# Nanobody substitutions against a Streptomyces transcriptional activator domain

The target is a bacterial transcriptional activator domain-containing protein from Streptomyces.

Target sequence: MAAVGAALAHYRGPFAQGGGYLWADTVREHLGMKATDAALRLARQAEQVEASPRERDAVLTLLEHLGAIHPDHERLAQHAIRLYQACGRNDAARHTYTRLARHLSDLGLEPEPATQALNTPRTRQTR

Starting nanobody, numbered sequentially along its chain: QVQLQESGGGLVQAGGSLRLSCAASGNTFGLIIMGWYRQAPGKEREFVAAIRGSGSTQYADSVKGRFTISRDNAKNTVYLQMNSLKPEDTAVYYCASGAGGYWGQGTQVTVSS

Modelled complex:
């Protein structure tokens, strides 16, 4: 977590304090790919039955940041949806799906079947 | 940042074929949806085809069975093979990235009858 958080700070952060931009665009993009790969690994760990609520919340925060940067990244969204569902946050899961589907629709696409399978209809209040 | 460069457009007779290329620079290509869009004079830009990093593809109905999108991740290049071309396919073809809103400058395809 700490090492991933530091890498993501460089990816998402503006200039280093007092130094301006210290990263070339190519280095920033490379770090972003590494941070995304690490986030996907952490998400798979947080989906395990033994993961704590604190661990799941930390990973969800990470996935939300990466999803804002890569709104068309379906695997990031899939993991966020599954984690929201595991935490009982079904409205957040549906919002995440709807936001992804809308972005893909603007590109002329629909979500892949694996992503569509994660979409749960809004549940009316039940007994 | 991502930079996209299309090539391969030109004039071709109806029934002919062309292969468009889109070279991408930057590290996000393999994780990002890449697509082809086209715009004919006086018309809105329309979706043609897209390919995901996974290799899965999606096509507009008007080109299914005639066009094939593919990608070579080692070269950061996306291709559009266009067969059985019709005059209605005449347009400027744009390569685009699904993230970041990057677009190429476009390549003209003209199909004469």
């Amino acid at each position: 977590m700490a090492a991933v958080g530091a890498a993501l700070a460089h990816y998402r952060g503006p200039f280093a304090q007092g130094g301006g931009y210290l990263w070339a665009d190519t280095v920033r993009e490379h770090l972003g790919m590494k941070a995304t790969d690490a986030a996907l690994r952490l998400a798979r760990q947080a989906e395990q039955v033994e993961a704590s609520p604190r661990e799941r919340d930390a990973v969800l925060t990470l996935l939300e940041h990466l999803g804002a940067i890569h709104p068309d990244h379906e695997r990031l969204a899939q993991h966020a949806i599954r984690l929201y569902q595991a935490c009982g946050r079904n409205d957040a899961a549906r919002h995440t799906y709807t936001r992804l589907a809308r972005h893909l629709s603007d590109l002329g696409l629909e979500p892949e079947p694996a992503t569509q399978a994660l979409n749960t209809p809004r549940t009316r209040q039940t007994r | 940042q991502v930079q996209l460069q299309e090539s391969g457009g030109g004039l071709v007779q109806a029934g002919g074929s062309l292969r468009l290329s889109c070279a991408a620079s930057g590290n996000t290509f393999g994780l990002i949806i890449m697509g082809w869009y086209r715009q004919a004079p006086g018309k809105e830009r329309e979706f043609v085809a897209a390919i995901r990093g996974s290799g899965s593809t999606q096509y507009a109905d008007s080109v299914k069975g005639r066009f094939t999108i593919s990608r070579d991740n080692a070269k950061n290049t996306v291709y559009l093979q266009m067969n059985s071309l019709k005059p209605e396919d005449t347009a400027v073809y744009y390569c685009a990235s699904g993230a970041g809103g990057y677009w190429g400058q476009g390549t003209q395809v003209t199909v004469s009858s």

All structures and binding effects described here are computed, not measured.

## CDR1 and CDR2

Methionine in place of the binder's Leu31, with aspartate in place of Ser54, leaves the predicted hold on the target much looser than in the starting design. Leu31 in CDR1 rests against target Met33, and Ser54 in CDR2 hydrogen-bonds to target Glu112. The mutant cannot be placed reliably, but charge repulsion between Asp54 and that glutamate is a plausible cause. Neither substitution is kept.

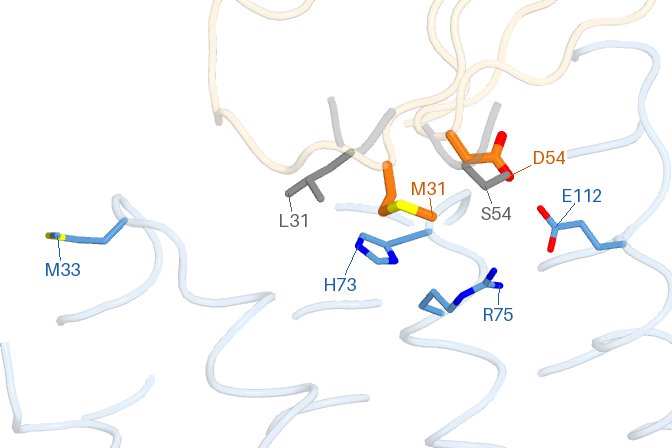
Methionine in place of Leu31 and aspartate in place of Ser54 (old side chains gray, new orange), with target Met33, His73, Arg75 and Glu112 (blue). Each close-up shows one of several predicted models, with close polar atoms joined by dashes; the text goes by what most predictions agree on, which may be fewer bonds.

The next mutant has tyrosine in place of Phe29 and asparagine in place of Gln58, and the predicted effect is a tighter hold. Phe29 in CDR1 has no steady contact, whereas Tyr29, in a shifted pose, lies against target Met33 and hydrogen-bonds to its backbone. In CDR2, the shorter Asn58 still meets target Leu109 but loses a hydrogen bond to the Glu110 backbone. Their contributions cannot be separated, and both carry forward in the best design so far.

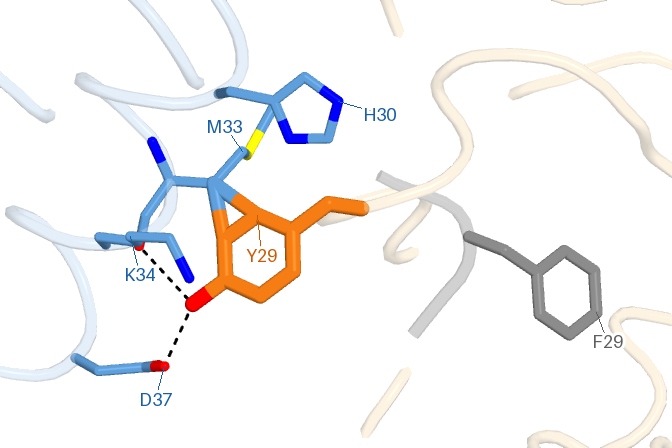
Tyrosine in place of Phe29, with the old binder overlaid on the new pose beside target His30, Met33, Lys34 and Asp37.

Methionine in place of Asn27, with tryptophan in place of Gly53, is predicted to weaken binding relative to this new design. Asn27 in CDR1 only grazes target Glu29, while Met27 meets target Pro14. Position 53 in CDR2 has no steady contact either way. The pose shifts, Tyr29 loses its hydrogen bond, and framework Phe47 trades target Leu109 for Leu107 and Gly108. These rearrangements may outweigh the new contact, and the mutant is dropped.

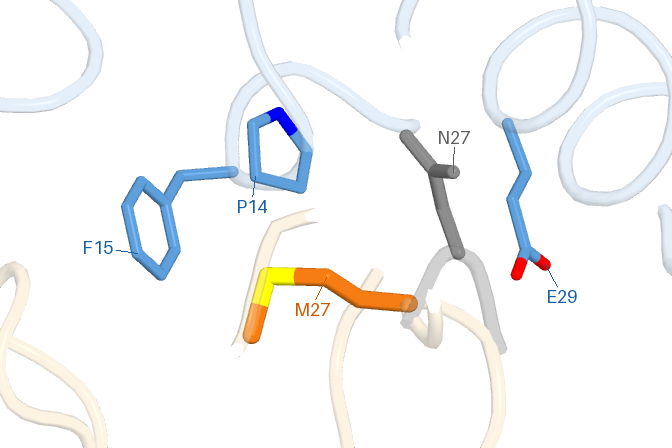
Methionine in place of Asn27, with the old binder overlaid on the new pose beside target Pro14, Phe15 and Glu29.

## CDR3 and the other loops

With proline in place of Ser97 and tryptophan in place of Tyr102, affinity is expected to decrease. Both sit in CDR3, where Ser97 brushes target Leu107 and Tyr102 has no steady partner. Such sparse contacts do not explain the loss, and the mutant has no dependable modelled pose. It is set aside.

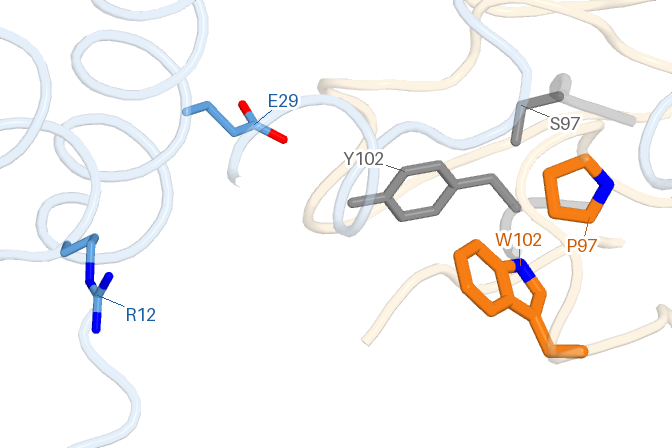
Proline in place of Ser97 and tryptophan in place of Tyr102, with target Arg12 and Glu29.

The computed outcome of asparagine in place of Ser54 and leucine in place of Ser97 is a large loss of engagement. Both serines give way to bulkier residues, which might disturb the hydrogen bond to target Glu112 or crowd target Leu107. The new contacts are too uncertain to tell, and both serines stay.

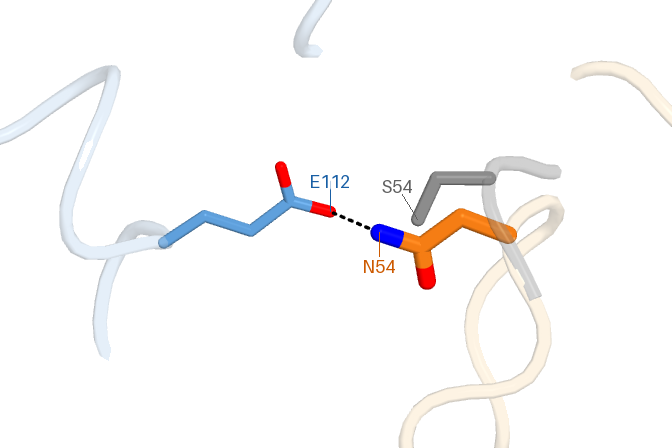
Asparagine in place of Ser54, with target Glu112.

Phenylalanine in place of Asn58, with aspartate in place of Tyr102, leaves the modelled hold much looser than in the best design so far. Asn58 lies against target Leu109, where a rigid ring may fit poorly, and Asp102 adds negative charge to a binder facing an acidic surface. Without a reliable pose, both explanations remain conjecture. Neither substitution is retained.

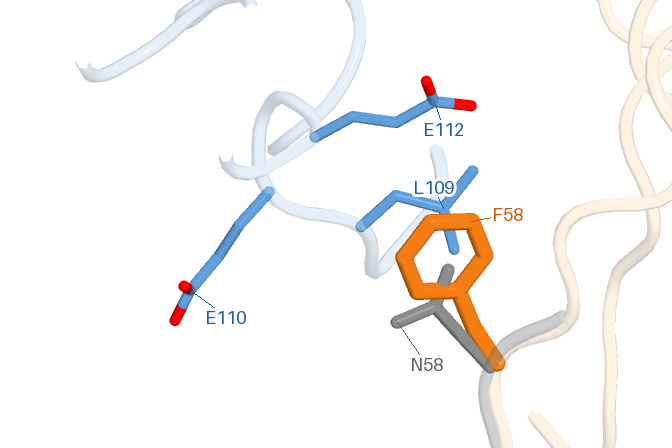
Phenylalanine in place of Asn58, overlaid on the earlier pose with target Leu109, Glu110 and Glu112.

With leucine in place of Gly30 and proline in place of Gly98, the predicted effect is a looser hold. Gly30 in CDR1 has no steady contact, but the backbone of Gly98 in CDR3 hydrogen-bonds to target His103. Proline restricts backbone geometry and lacks an amide hydrogen, so it could disrupt that bond, although the mutant's placement is unresolved. Both glycines stay.

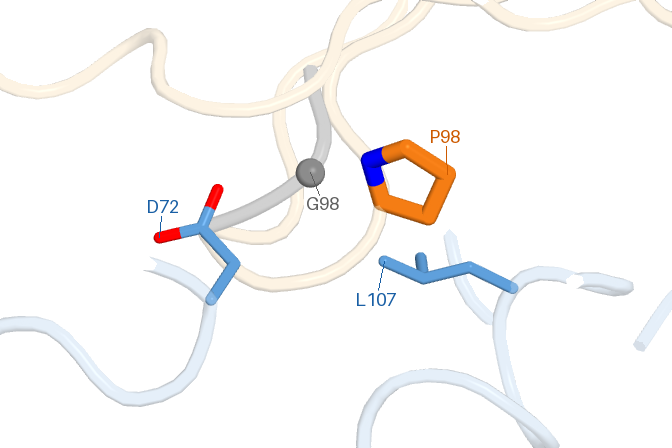
Proline in place of Gly98, overlaid on the earlier pose with target Asp72 and Leu107.

## Around target Met33, Leu109 and Glu112

Phenylalanine in place of Tyr29, with alanine in place of Gly101, is predicted to weaken binding. Phe29 touches target Glu29, Gly32, Met33 and His70 but lacks the tyrosine's hydrogen bond, and position 101 in CDR3 still has no steady contact. Elsewhere, binder Ile33 and Phe47 gain contact with target Leu107, and Asn58 bonds to the target's Gly108 backbone. However, Phe47 leaves target Leu109, and the hydrogen bonds from binder Tyr37 and Ser56 disappear. These losses may outweigh the gains, and the mutant is dropped.

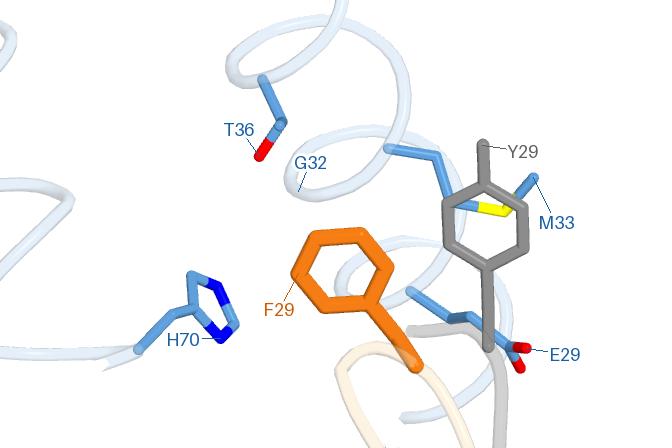
Phenylalanine in place of Tyr29, with the old binder overlaid on the new pose beside target Glu29, Gly32, Met33 and His70.

With valine in place of Ile33 and tryptophan in place of Ala50, affinity is expected to fall sharply. Ile33 in CDR1 and Ala50 in CDR2 both sit against target Leu109, and Ile33 also meets target Asp72. No trustworthy pose emerges, but tryptophan may fill the space the leucine needs, while valine offers it less nonpolar surface. The best design so far stands.

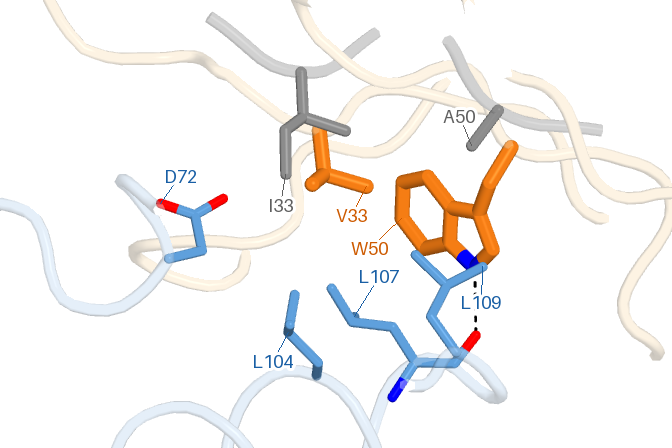
Valine in place of Ile33 and tryptophan in place of Ala50, with target Asp72, Leu104, Leu107 and Leu109.

The predicted outcome of asparagine in place of Arg52 and arginine in place of Ser56 is a large loss of engagement. In CDR2, Arg52 forms salt bridges with target Glu74 and Glu112 and hydrogen-bonds to the Glu110 backbone, while Ser56 bonds to Glu112. The mutant's contacts are unknown, but its net charge is unchanged, suggesting that the arginine's exact location matters. It is not kept.

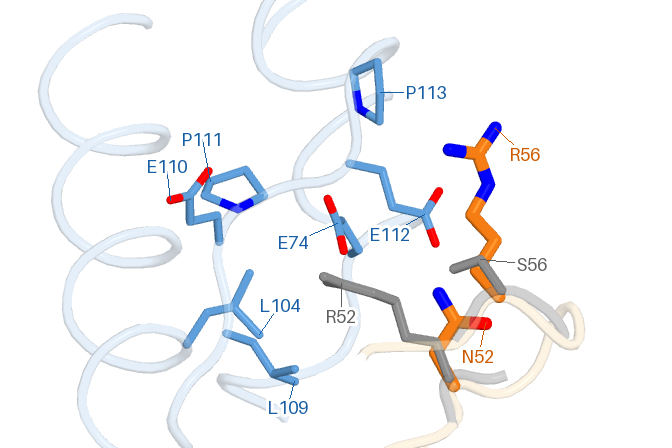
Asparagine in place of Arg52 and arginine in place of Ser56, overlaid on the earlier pose with target Glu74, Glu110 and Glu112.

Tyrosine in place of Asn58, with glutamine in place of Tyr102, leaves the predicted hold looser. Tyr58 preserves contact with target Leu109, and position 102 remains without a steady partner. The cost may be indirect, since binder Tyr29 and Ser56 lose their hydrogen bonds and Phe47 parts from Leu109. Neither substitution carries forward.

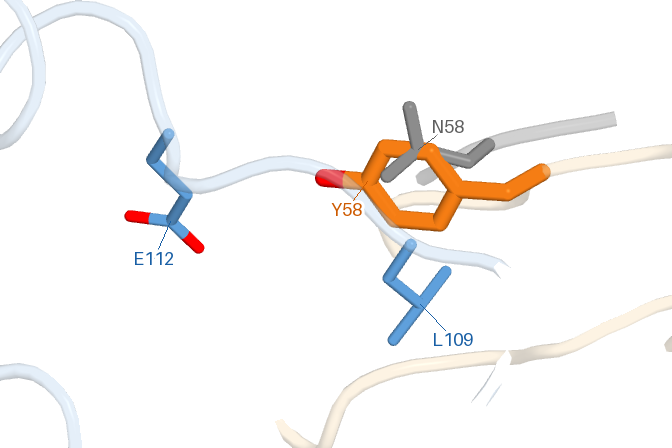
Tyrosine in place of Asn58, with target Leu109 and Glu112.

## Around target His103 and the Leu109–Glu112 loop

For alanine in place of Ser54 and proline in place of Gly98, the computed effect is a much looser hold. Alanine lacks the hydroxyl that bonds to target Glu112, and proline may again disturb the bond to target His103, though the pose is uncertain. The loss exceeds that of the earlier Pro98 mutant, hinting that Ser54 contributes in its own right. The mutant is dropped.

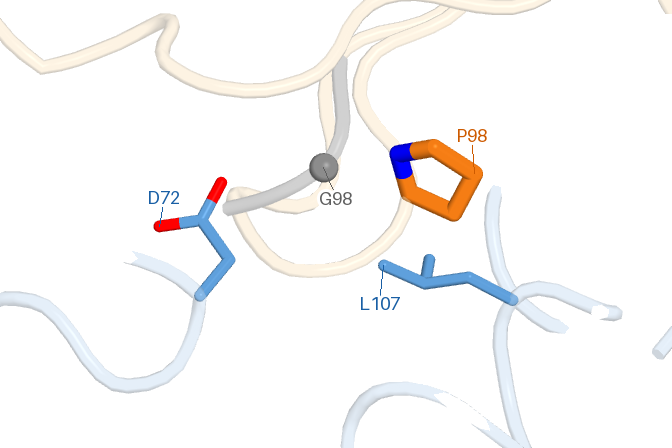
Proline in place of Gly98, overlaid on the earlier pose with target Asp72 and Leu107.

Glutamine in place of Asn58, with asparagine in place of Gly98, is predicted to weaken binding. The fate of their respective contacts with target Leu109 and His103 is unresolved. Because the starting design accommodates Gln58, the added side chain at 98 is a reasonable suspect, but it is not tested alone. Neither is kept.

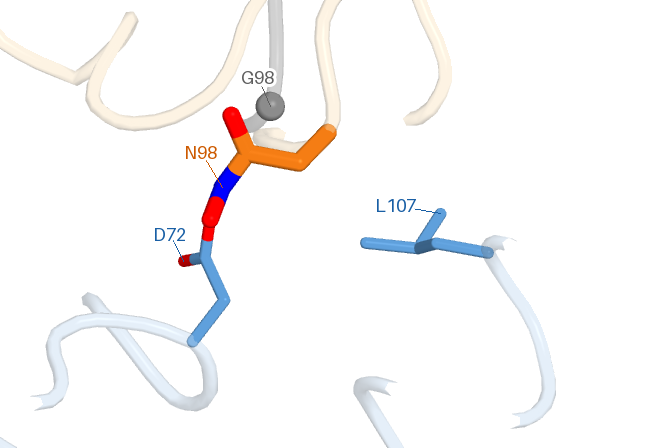
Asparagine in place of Gly98, with target Asp72 and Leu107.

With aspartate in place of Gly30 and methionine in place of Ser56, affinity is expected to increase greatly. Asp30 gains only a glancing contact with target His70. Met56 exchanges the serine's hydrogen bond for packing along target Glu112 and Pro113, where a flexible nonpolar chain plausibly suits the glutamate's methylenes and the proline ring. The gain comes even though Tyr29 loses its hydrogen bond and Arg52 its salt bridge to Glu112. Neither substitution can take sole credit, and both join the best design so far.

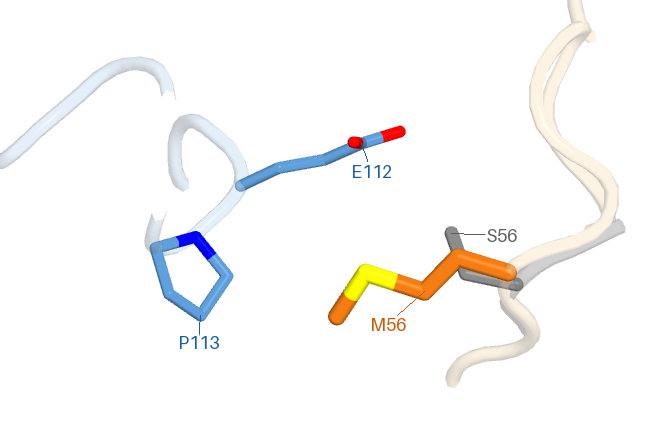
Methionine in place of Ser56, with target Glu112 and Pro113.

## Binder position 29, CDR2 and CDR3

Against this updated design, the computed outcome of phenylalanine in place of Tyr29 and lysine in place of Gly98 is a large loss of engagement. Tyr29 lies along a target helix at Glu29, Gly32 and Met33. Phenylalanine preserves the ring, so lysine beside the bond to target His103 is the more drastic chemical change, but no reliable pose shows which matters. The mutant is set aside.

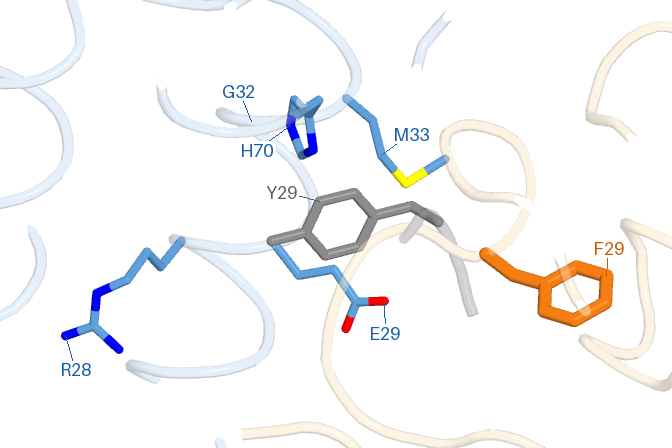
Phenylalanine in place of Tyr29, with target Arg28, Glu29, Gly32, Met33 and His70.

Phenylalanine in place of Tyr29, now with isoleucine in place of Ala99, leaves the predicted hold much looser. Ala99 in CDR3 rests against target Pro71, where a branched side chain may not fit. The new contacts are uncertain, and since every mutant restoring Phe29 fares worse, the missing hydroxyl may also count. Tyr29 and Ala99 stay.

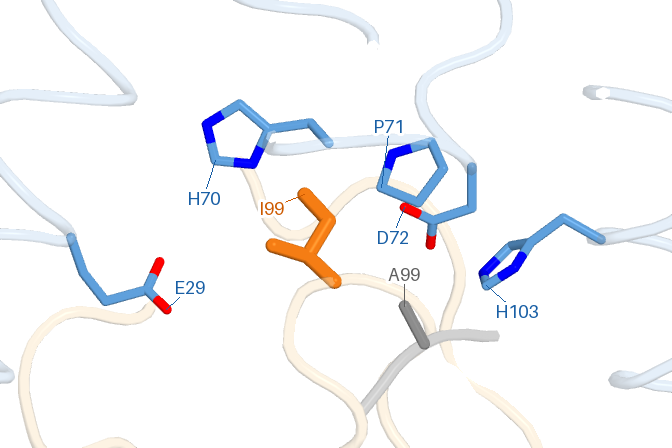
Isoleucine in place of Ala99, with target His70, Pro71, Asp72 and His103.

With glutamine in place of Tyr29 and phenylalanine in place of Arg52, the modelled effect is a much looser hold. The mutant cannot be positioned with confidence. It lacks both the ring that covers the target helix and the charge that pairs with target Glu74, and either absence could account for the result. It is not retained.

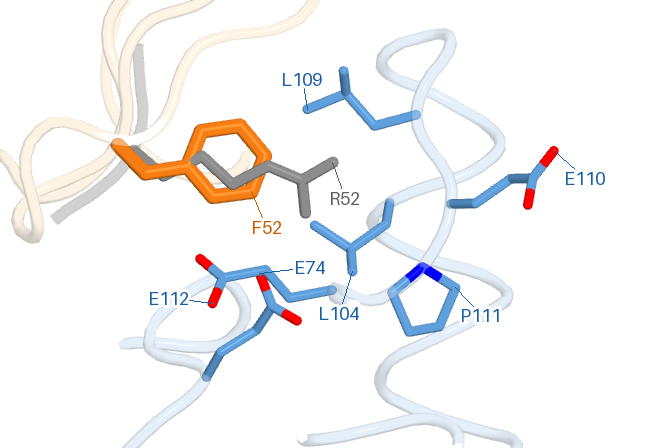
Phenylalanine in place of Arg52, overlaid on the earlier pose with target Glu74, Leu109, Glu110 and Glu112.

Serine in place of Met56, with lysine in place of Gly98, is predicted to weaken binding greatly. Serine probably gives up the packing against target Glu112 and Pro113, while lysine may disturb the backbone bond to target His103. No dependable pose distinguishes these possibilities, and neither substitution is kept.

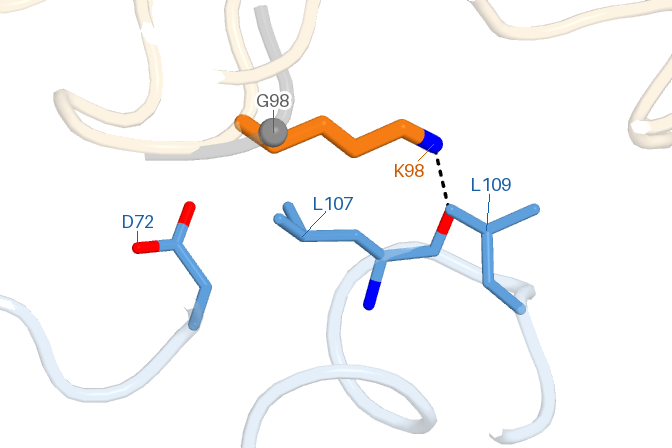
Lysine in place of Gly98, with target Asp72, Leu107 and Leu109.

## The whole interface

The best design overall carries Tyr29, Asp30, Met56 and Asn58. It is predicted to bind far better than the starting nanobody, with moderate confidence in the modelled interface.

Final sequence: QVQLQESGGGLVQAGGSLRLSCAASGNTYDLIIMGWYRQAPGKEREFVAAIRGSGMTNYADSVKGRFTISRDNAKNTVYLQMNSLKPEDTAVYYCASGAGGYWGQGTQVTVSS

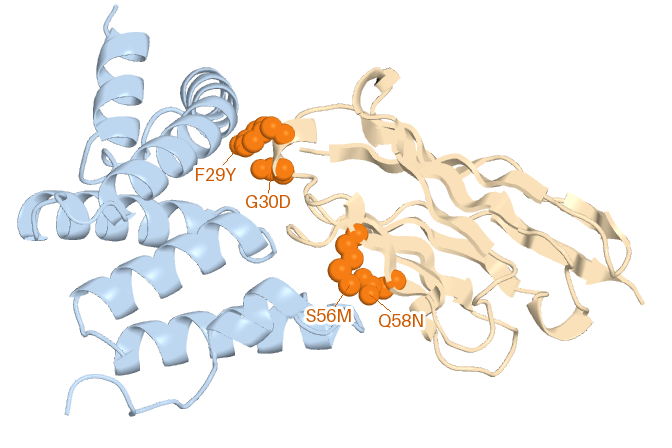
The final complex, with the target pale blue, the binder pale orange and the side chains that differ from the start as orange spheres.

The predictions favor a binder that surrounds target Leu109 with largely nonpolar surface, here from Ile33, Phe47 and a small Ala50, with Asn58 alongside. Framework Tyr37 bonds to the target's Leu107 backbone, and the Ile33 backbone to target Asp72. At the acidic patch, they favor arginine at 52 to pair with target Glu74, a small hydroxyl residue at 54 for Glu112, and methionine at 56 along Glu112 and Pro113, accompanied by Asp30 in CDR1. They also favor tyrosine at 29 against the target's Glu29–Met33 helix, and compact Gly98 and Ala99 beside target His103 and Pro71.

They disfavor replacing Arg52, Ser54 or Gly98, adding bulk at 50, 97 or 99, and placing aromatic rings at 58. Because all substitutions come in pairs, each preference at a single position remains an inference.